Mutating a minibinder against an Acinetobacter hydrolase

The surface this binder covers combines helices, beta strands and loops, with aromatic and aliphatic side chains lying among polar and charged ones. It belongs to an alpha/beta fold hydrolase from Acinetobacter, and the binder is a 77-residue miniprotein. None of these designs was made or assayed, so every structure and effect on binding is a prediction.

Target sequence: YSPAISAASGIDIQNVLQQERAWAGLQTKHLKVGDIEWVYSESGNSSKPTIILIHGLAGSRDNWNRVAYNLTPYYHVIIPDLPAHGDTKIPNDFDLSIPNLTEKLRRFAEAGHFEKNVHIAGHSMGGALALL

Starting binder: MIRVHSFPLDLTKDELKAELRREAAKLRDVTETERIMPNGDTALRFRSAAGDFLLGVEDPADRVVGAVLVFADPDDQ

Backbone model:
């Protein structure tokens, strides 16, 4: 678990996050998979090995921006907002259990064609999802 | 092949560096570098000839930002 993640303090947090993404070379992308419109950060393409970075509970794709700066020169980097986190919205009564989140993440990776020669890294809850 | 990398966020700076160095010691031909990034963060990097890439990032107050450990596929050696 990560107690280091603090709540956003105001309007400036969105500008800070946008600057962090740009600094790391990340662009915001959307992909609808089933009933979920995933929002994710992407840098590069499949000409580089793919790494998917999975954030933990109460986090978002932006938890990885500062780490991703060091990865984007070498990897095709994909950082999704998990369902109900960041900008990825869920339908009513969505099952947030680990098995369901794992299945939804797998479908996301398939739909985006991110599953070939891929590395997956995760933190806390995201680590559990990456293992499954 | 999917390779899984997991790392707890609650490590101290010293614990992160010890973990990275412990993993790097298992690898051959490892180059260690430490860089101060444009935003003031410090990146400690270990790279091997086989393609292993171990990365730890800390902020200017020496707090851990995050880490990623990527290991080369041993079947490709």
């Amino acid at each position: 678990y990560s107690p280091a993640i603090s709540a956003a303090s105001g309007i400036d947090i969105q500008n800070v996050l946008q600057q962090e993404r740009a600094w790391a070379g990340l662009q915001t992308k959307h992909l609808k998979v089933g009933d979920i419109e995933w929002v994710y950060s992407e840098s590069g393409n499949s000409s580089k090995p793919t790494i998917i970075l999975i954030h933990g509970l109460a986090g978002s794709r932006d938890n990885w921006n500062r780490v991703a700066y060091n990865l984007t020169p070498y990897y095709h980097v994909i950082i999704p907002d998990l369902p109900a986190h960041g900008d990825t919205k869920i339908p009513n009564d969505f099952d947030l259990s680990i098995p369901n989140l794992t299945e939804k993440l797998r479908r996301f990776a398939e739909a985006g064609h991110f599953e070939k020669n891929v590395h997956i890294a995760g933190h806390s809850m995201g680590g559990a999802l990456a293992l499954l | 092949m999917i390779r899984v990398h997991s790392f707890p966020l609650d490590l101290t700076k010293d614990e992160l560096k010890a973990e990275l160095r412990r993993e790097a010691a298992k690898l051959r031909d490892v180059t260690e570098t430490e860089r101060i990034m444009p935003n003031g963060d410090t990146a400690l990097r270990f790279r091997s000839a086989a393609g292993d890439f171990l990365l730890g990032v800390e902020d200017p107050a020496d707090r851990v930002v995050g880490a990623v450990l990527v290991f080369a596929d041993p079947d490709d050696q």

Each step mutates the parent sequence, meaning the best binder so far, and is judged against it.

1. Binder loop residue Ile2 rests against target Val118 and Ile120, while Gly66, in strand 5, grazes target Val67. What do p.Ile2Val and p.Gly66Arg do? Result: They are expected to hurt greatly, and the parent sequence stays. No reliable bound arrangement emerges. Arginine may not fit where glycine sat, though shortening Ile2 could also contribute.

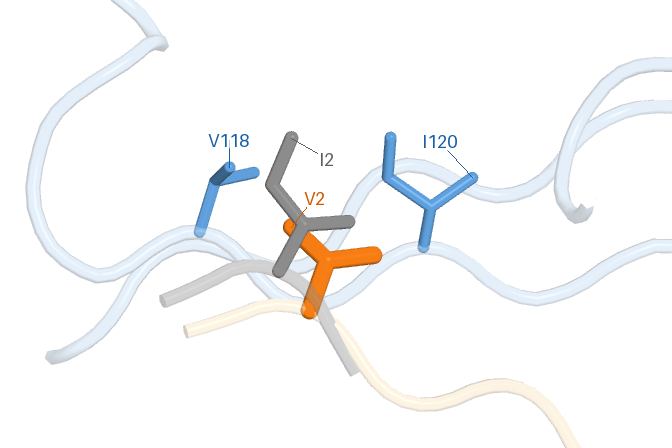
The p.Ile2Val site, with the old side chain gray, the new one orange, and target Val118 and Ile120 blue. Throughout, dashed lines are the polar contacts of just the one model drawn; the text counts only contacts that most of the models share.

2. In strand 3, binder Arg45 hydrogen-bonds to target Tyr74; in strand 5, Val70 meets target Tyr75 and His119. How do p.Arg45Thr and p.Val70Pro fare? Result: This pair is expected to hurt and is dropped. The binder's placement becomes uncertain, perhaps because proline, lacking a backbone NH, disrupts the strand.

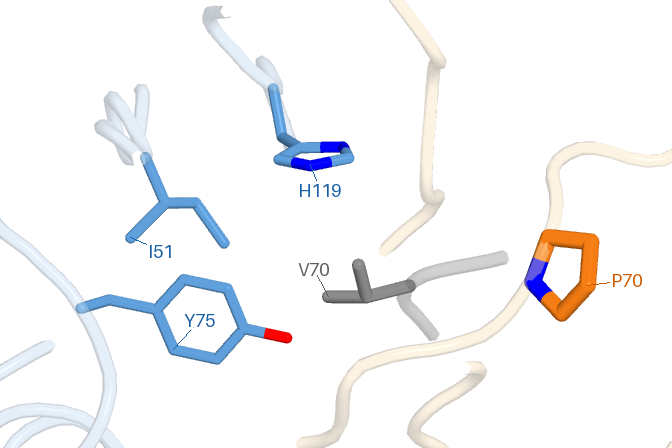
Mutation p.Val70Pro, overlaid on the parent's pose, with target Ile51, Tyr75 and His119.

3. Binder His5 shares a backbone hydrogen bond with target Ile120, loop residue Asp10 has no regular partner, and Val57 in strand 4 touches target Val67. What follows from p.His5Phe, p.Asp10Tyr and p.Val57Met? Result: The set is expected to hurt badly and is discarded. The complex cannot be modelled with confidence. Methionine might crowd the target helix, but no single mutation can be blamed.

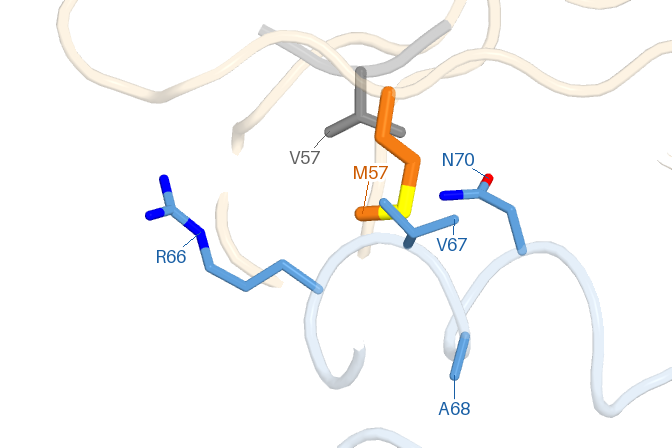
Mutation p.Val57Met, overlaid on the parent's pose, near target Arg66, Val67 and Asn70.

4. Binder Arg3 lies against target His119 and pairs with the backbone of target Ile120. Binder Phe7 brushes target Gly122 and His123, and Ala67 skims target Trp64. What about p.Arg3Trp, p.Phe7Ser and p.Ala67Tyr? Result: The parent sequence stands, since these are expected to hurt severely. No dependable contacts can be read; the two new aromatic side chains may need more room than is available.

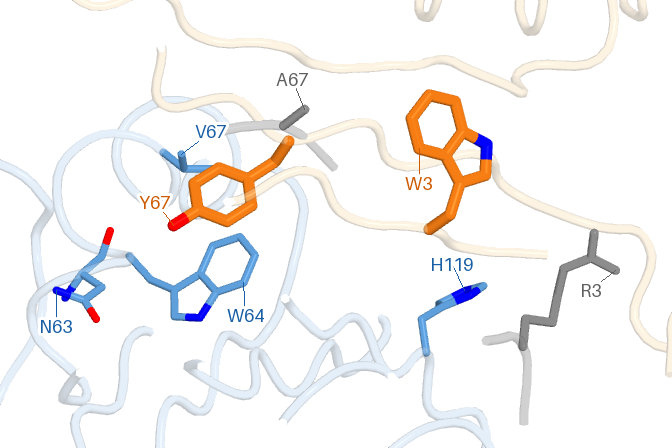
Mutations p.Ala67Tyr and p.Arg3Trp, overlaid on the parent's pose, with target Trp64, Val67 and His119.

5. Binder Ser6 and Leu9 just reach target Gly122 and His123, respectively, while Met37 in strand 2 spans target Trp23, Tyr69 and Asn70. What is the effect of p.Ser6Glu, p.Leu9Arg and p.Met37Leu? Result: Little difference is expected, so they are not kept. Glu6 stays marginal, Arg9 settles against target His123, and Leu37 retains only target Tyr69. Gain and loss may cancel.

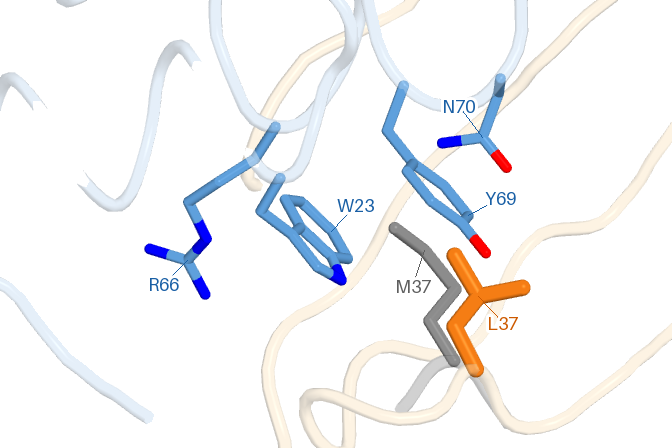
Mutation p.Met37Leu among target Trp23, Arg66, Tyr69 and Asn70.

6. Binder Asp10 makes no lasting contact, and Val65 in strand 5 leans on target Arg66. How do p.Asp10Val and p.Val65Thr compare with the parent? Result: They are expected to hurt and are set aside. The binding mode is unresolved. Threonine may put a hydroxyl where a methyl suits better, or losing aspartate may unsettle the loop.

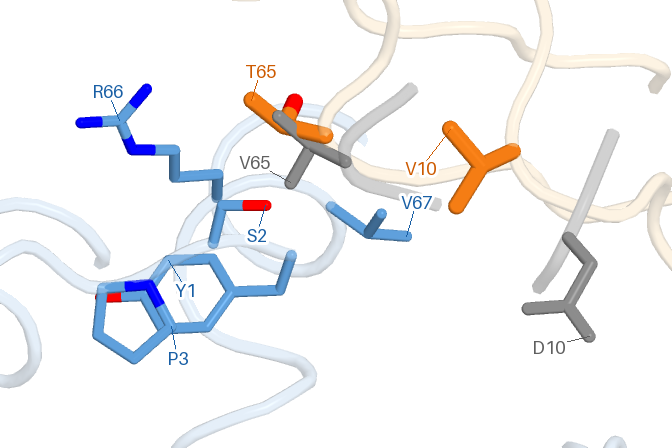
Mutations p.Val65Thr and p.Asp10Val with target Tyr1, Ser2, Pro3, Arg66 and Val67.

7. Binder Arg45 bonds to target Tyr74, Val70 touches target Tyr75 and His119, and loop residue Ala72 lacks a steady partner. What happens with p.Arg45Ile, p.Val70Ile and p.Ala72Pro? Result: The trio is expected to help and enters the parent sequence. Ile70 adds target Ile51 to the valine's contacts, while Ile45 grazes target Asn70 and Pro72 grazes target His119. The extra carbon at position 70 may fill hydrophobic space, although the credit is shared. The Arg45 hydrogen bond appears dispensable here.

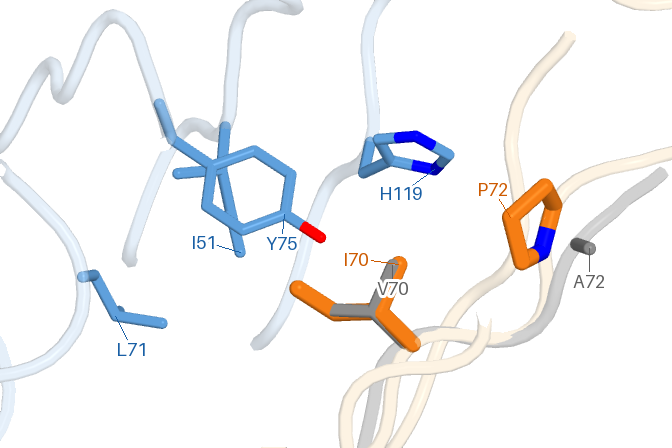
Mutations p.Val70Ile and p.Ala72Pro beside target Ile51, Leu71, Tyr75 and His119.

8. In this parent, binder Met37 touches target Tyr69, and strand residues His5 and Glu58 have no persistent contacts. What do p.His5Tyr, p.Met37Asn and p.Glu58Thr bring? Result: All three carry forward, as together they are expected to help. Asn37 keeps target Tyr69 and hydrogen-bonds to target Asn70; Tyr5 and Thr58 remain unengaged. Giving the target's amide a polar partner is a plausible cause, though it is not isolated.

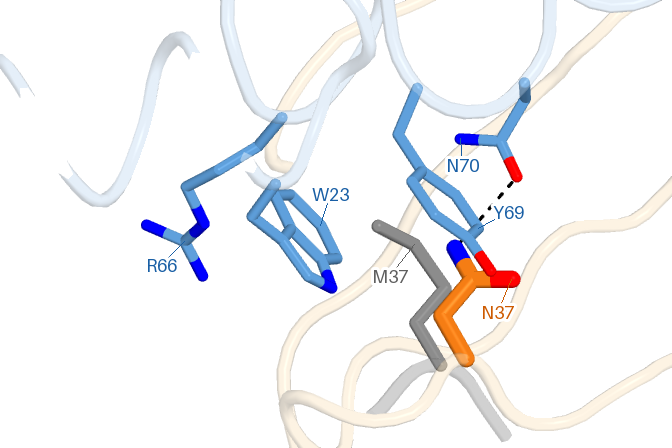
Mutation p.Met37Asn with target Trp23, Arg66, Tyr69 and Asn70.

9. Binder Pro38 sits against target Tyr69, Asp41 forms a salt bridge with target Arg66, and Arg47 lies along target Tyr74. How do p.Pro38Leu, p.Asp41Trp and p.Arg47Tyr perform? Result: They are expected to hurt a great deal, and none is retained. No trustworthy pose is found. Tryptophan cannot replace the charge pairing, and removing proline may loosen the loop.

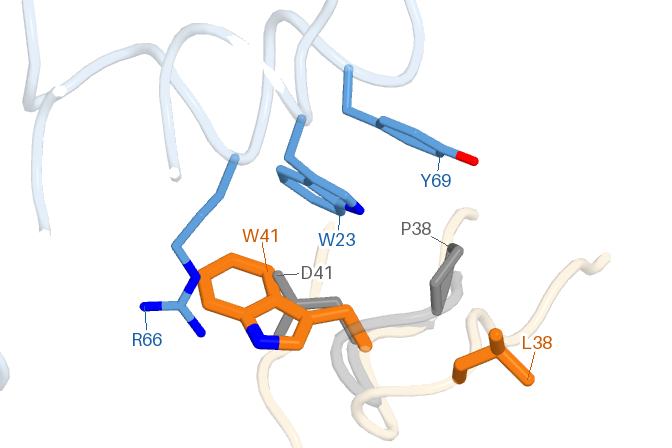
Mutations p.Asp41Trp and p.Pro38Leu, overlaid on the parent's pose, with target Trp23, Arg66 and Tyr69.

10. Binder Val4 in strand 1 and Val68 in strand 5 both contact target Trp64. What comes of p.Val4Gln and p.Val68Leu? Result: The step is expected to hurt, leaving the parent unchanged. Gln4 touches target Gly122 and hydrogen-bonds to its backbone, while Leu68 meets target Ile51 and Leu71. These gains may not repay leaving the tryptophan and placing an amide in nonpolar surroundings.

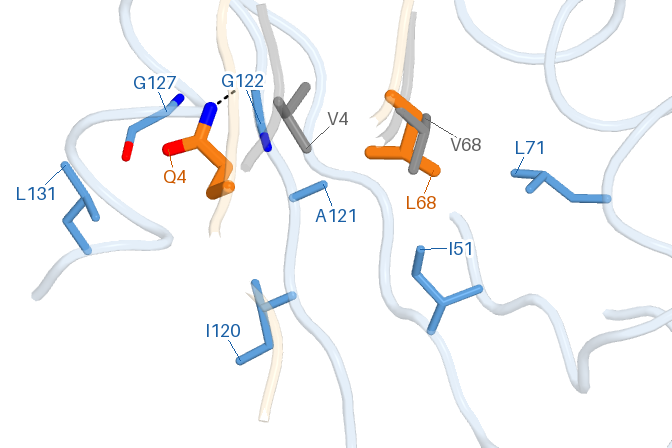
Mutations p.Val4Gln and p.Val68Leu, with the parent overlaid on the new pose, near target Ile51, Leu71 and Gly122.

11. Binder loop residue Phe7 now rests on target His123, while Glu34 in strand 2 has no consistent contact. What results from p.Phe7Leu and p.Glu34Ile? Result: They are expected to help and are adopted. Neither new side chain steadily engages the target, although binder Val4 gains target His119. The direct contacts do not explain the improvement.

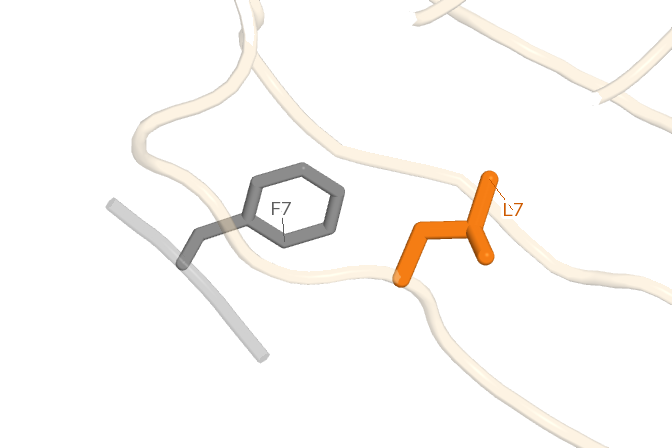
Mutation p.Phe7Leu, with the parent overlaid on the new pose and no target residue close enough to draw.

12. Binder loop residue Asn39 touches target Trp23, and Ile70 touches target Ile51 and Tyr75. What do p.Asn39Glu and p.Ile70Arg do? Result: Expected to hurt, the pair is rejected. Glu39 keeps target Trp23 and forms a salt bridge with target Arg66, but meets the like charge of target Glu20. Arg70 loses target Ile51. Binder Ala43 and Ile45 gain contact with target Asn70, while Asn37 loses its hydrogen bond there and Val4 leaves target His119. Repulsion and lost packing probably outweigh the gains.

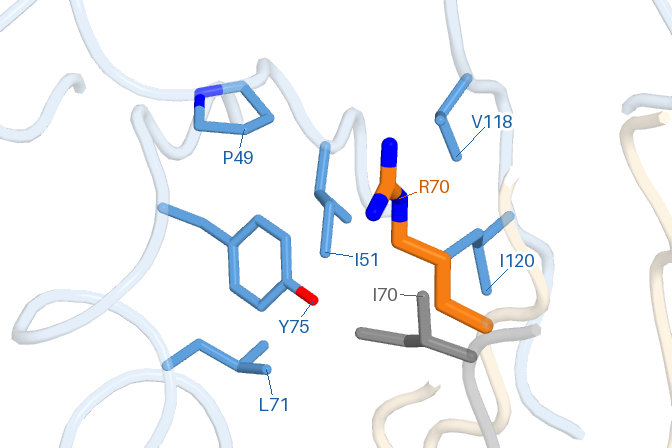
Mutation p.Ile70Arg near target Pro49, Ile51, Leu71 and Tyr75.

13. Binder Ser6 hydrogen-bonds to target His123, Phe53 in strand 4 nestles among target Leu71, Tyr74 and Tyr75, and Ala67 brushes target Trp64 and Val67. What about p.Ser6Arg, p.Phe53Leu and p.Ala67Val? Result: These are expected to hurt sharply and are dropped. Leu53 misses target Tyr75, Arg6 and Val67 find no steady partners, and the binder shifts. Its Val4 trades target His119 and Ala121 for Leu131, its Leu9 leaves target His123, and its Ile70 gains target His119. The lost ring and hydrogen bond may both have held it in place.

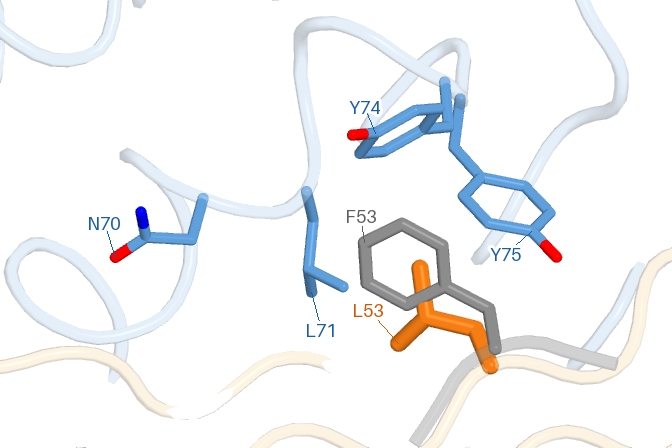
Mutation p.Phe53Leu with target Asn70, Leu71, Tyr74 and Tyr75.

14. Binder Val4 covers target His119, Ile120 and Ala121; binder Asn37 touches target Tyr69 and bonds to Asn70. How do p.Val4Ala and p.Asn37Tyr fare? Result: The parent stays, because they are expected to hurt. Ala4 scarcely reaches the target strand. Tyr37 keeps the hydrogen bond and contacts target Trp23, Tyr69 and Asn70, but binder Pro38 loses target Tyr69. Thinner packing at positions 4 and 38 may explain the cost.

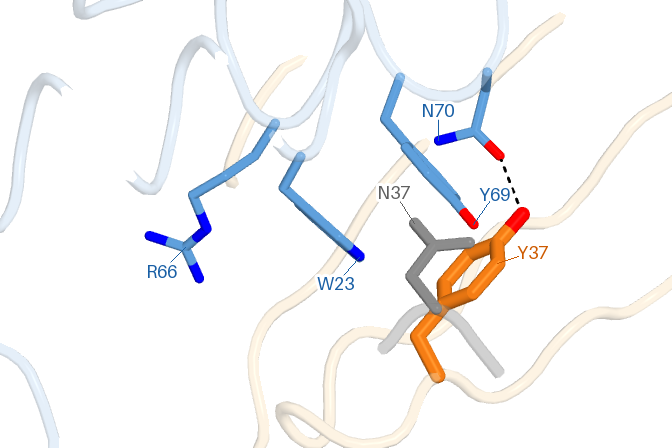
Mutation p.Asn37Tyr among target Trp23, Arg66, Tyr69 and Asn70.

15. Binder Phe46 in strand 3 and Phe71 in strand 5 make no sustained target contact. What follows from p.Phe46Leu and p.Phe71Tyr? Result: The combination is expected to help and joins the parent sequence. Both positions remain unengaged, but binder Ile2 exchanges packing against target His119 for Pro49, and binder Val4 gains target Ile51. An adjustment within the binder may reseat its first strand.

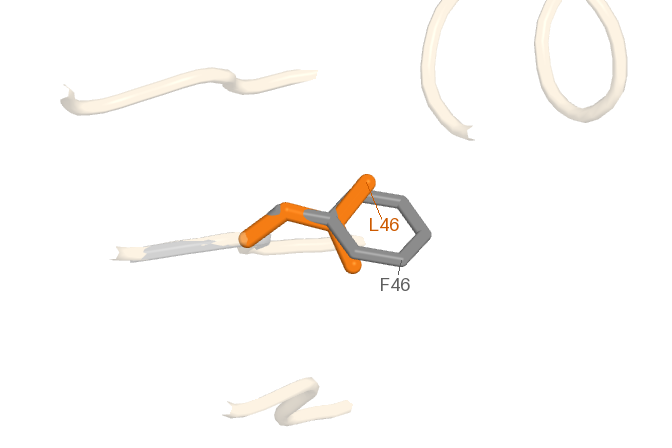
Mutation p.Phe46Leu, with no target residue near enough to show.

16. Binder Val65 contacts target Arg66, and Ile70 now contacts target Tyr75. What is the effect of p.Val65Ile and p.Ile70Leu? Result: They are expected to hurt and are not kept. Ile65 retains its partner and Leu70 adds target Ile51, yet binder Ile2 and Val4 lose target Pro49 and Ile51, respectively. Leucine's different branching may displace the first strand.

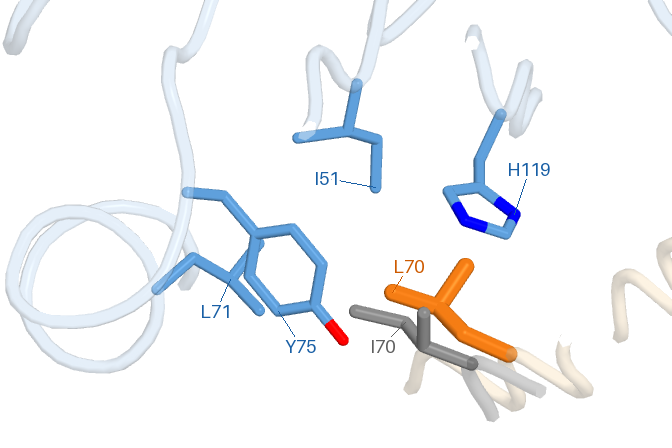
Mutation p.Ile70Leu beside target Ile51, Leu71, Tyr75 and His119.

17. Binder Ala18, in helix 1, and Arg63, in a loop, lack stable target contacts. What happens with p.Ala18Arg and p.Arg63Asn? Result: The effect is expected to be about neutral, and the parent remains. Neither replacement engages the target, which probably explains why.

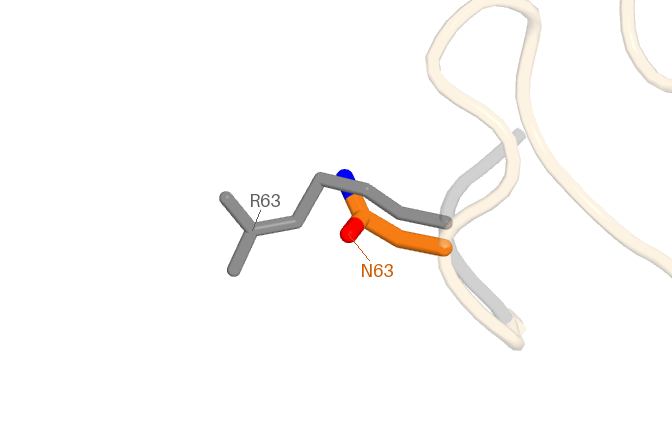
Mutation p.Arg63Asn, with no target residue within drawing range.

The best design combines steps 7, 8, 11 and 15. It is predicted to bind far better than the start, with a confidently modelled interface.

Final binder: MIRVYSLPLDLTKDELKAELRREAAKLRDVTETIRINPNGDTALILRSAAGDFLLGVTDPADRVVGAVLIYPDPDDQ

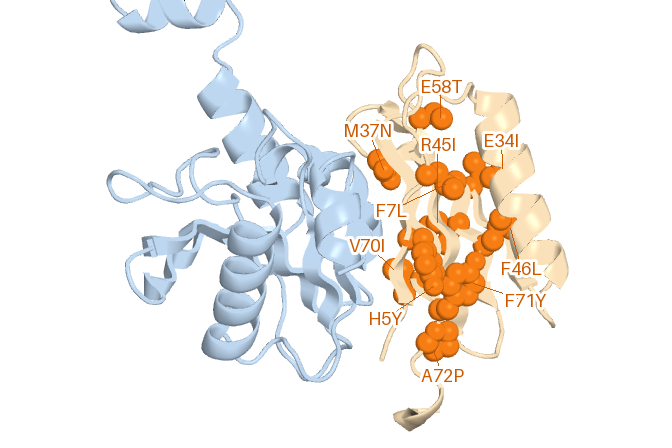
The final complex, with the target pale blue, the binder pale orange, and side chains that differ from the start as orange spheres.

Against the target's helices and adjoining loop, the predictions favor a largely hydrophobic binder sheet: aromatic Phe53 on target Leu71, Tyr74 and Tyr75, supported by aliphatic Leu55, Val57, Val65, Val68 and Ile70. Along the target's strands they favor Val4 on target Ile51, His119 and Ala121, flanked by hydrogen bonds from binder Ile2 and Ser6 to the target backbone. They also favor short polar partners, binder Asn37 for target Asn70 and Asp41 for target Arg66, with binder Pro38, Asn39 and Arg47 covering the target's aromatic rings.

Because mutations came in groups, the cautions are tentative. The predictions disfavor bulky residues at binder positions 41, 66 and 67, a smaller or polar residue at 4, loss of the ring at 53, an acid at 39 near target Glu20, and proline, arginine or leucine at 70.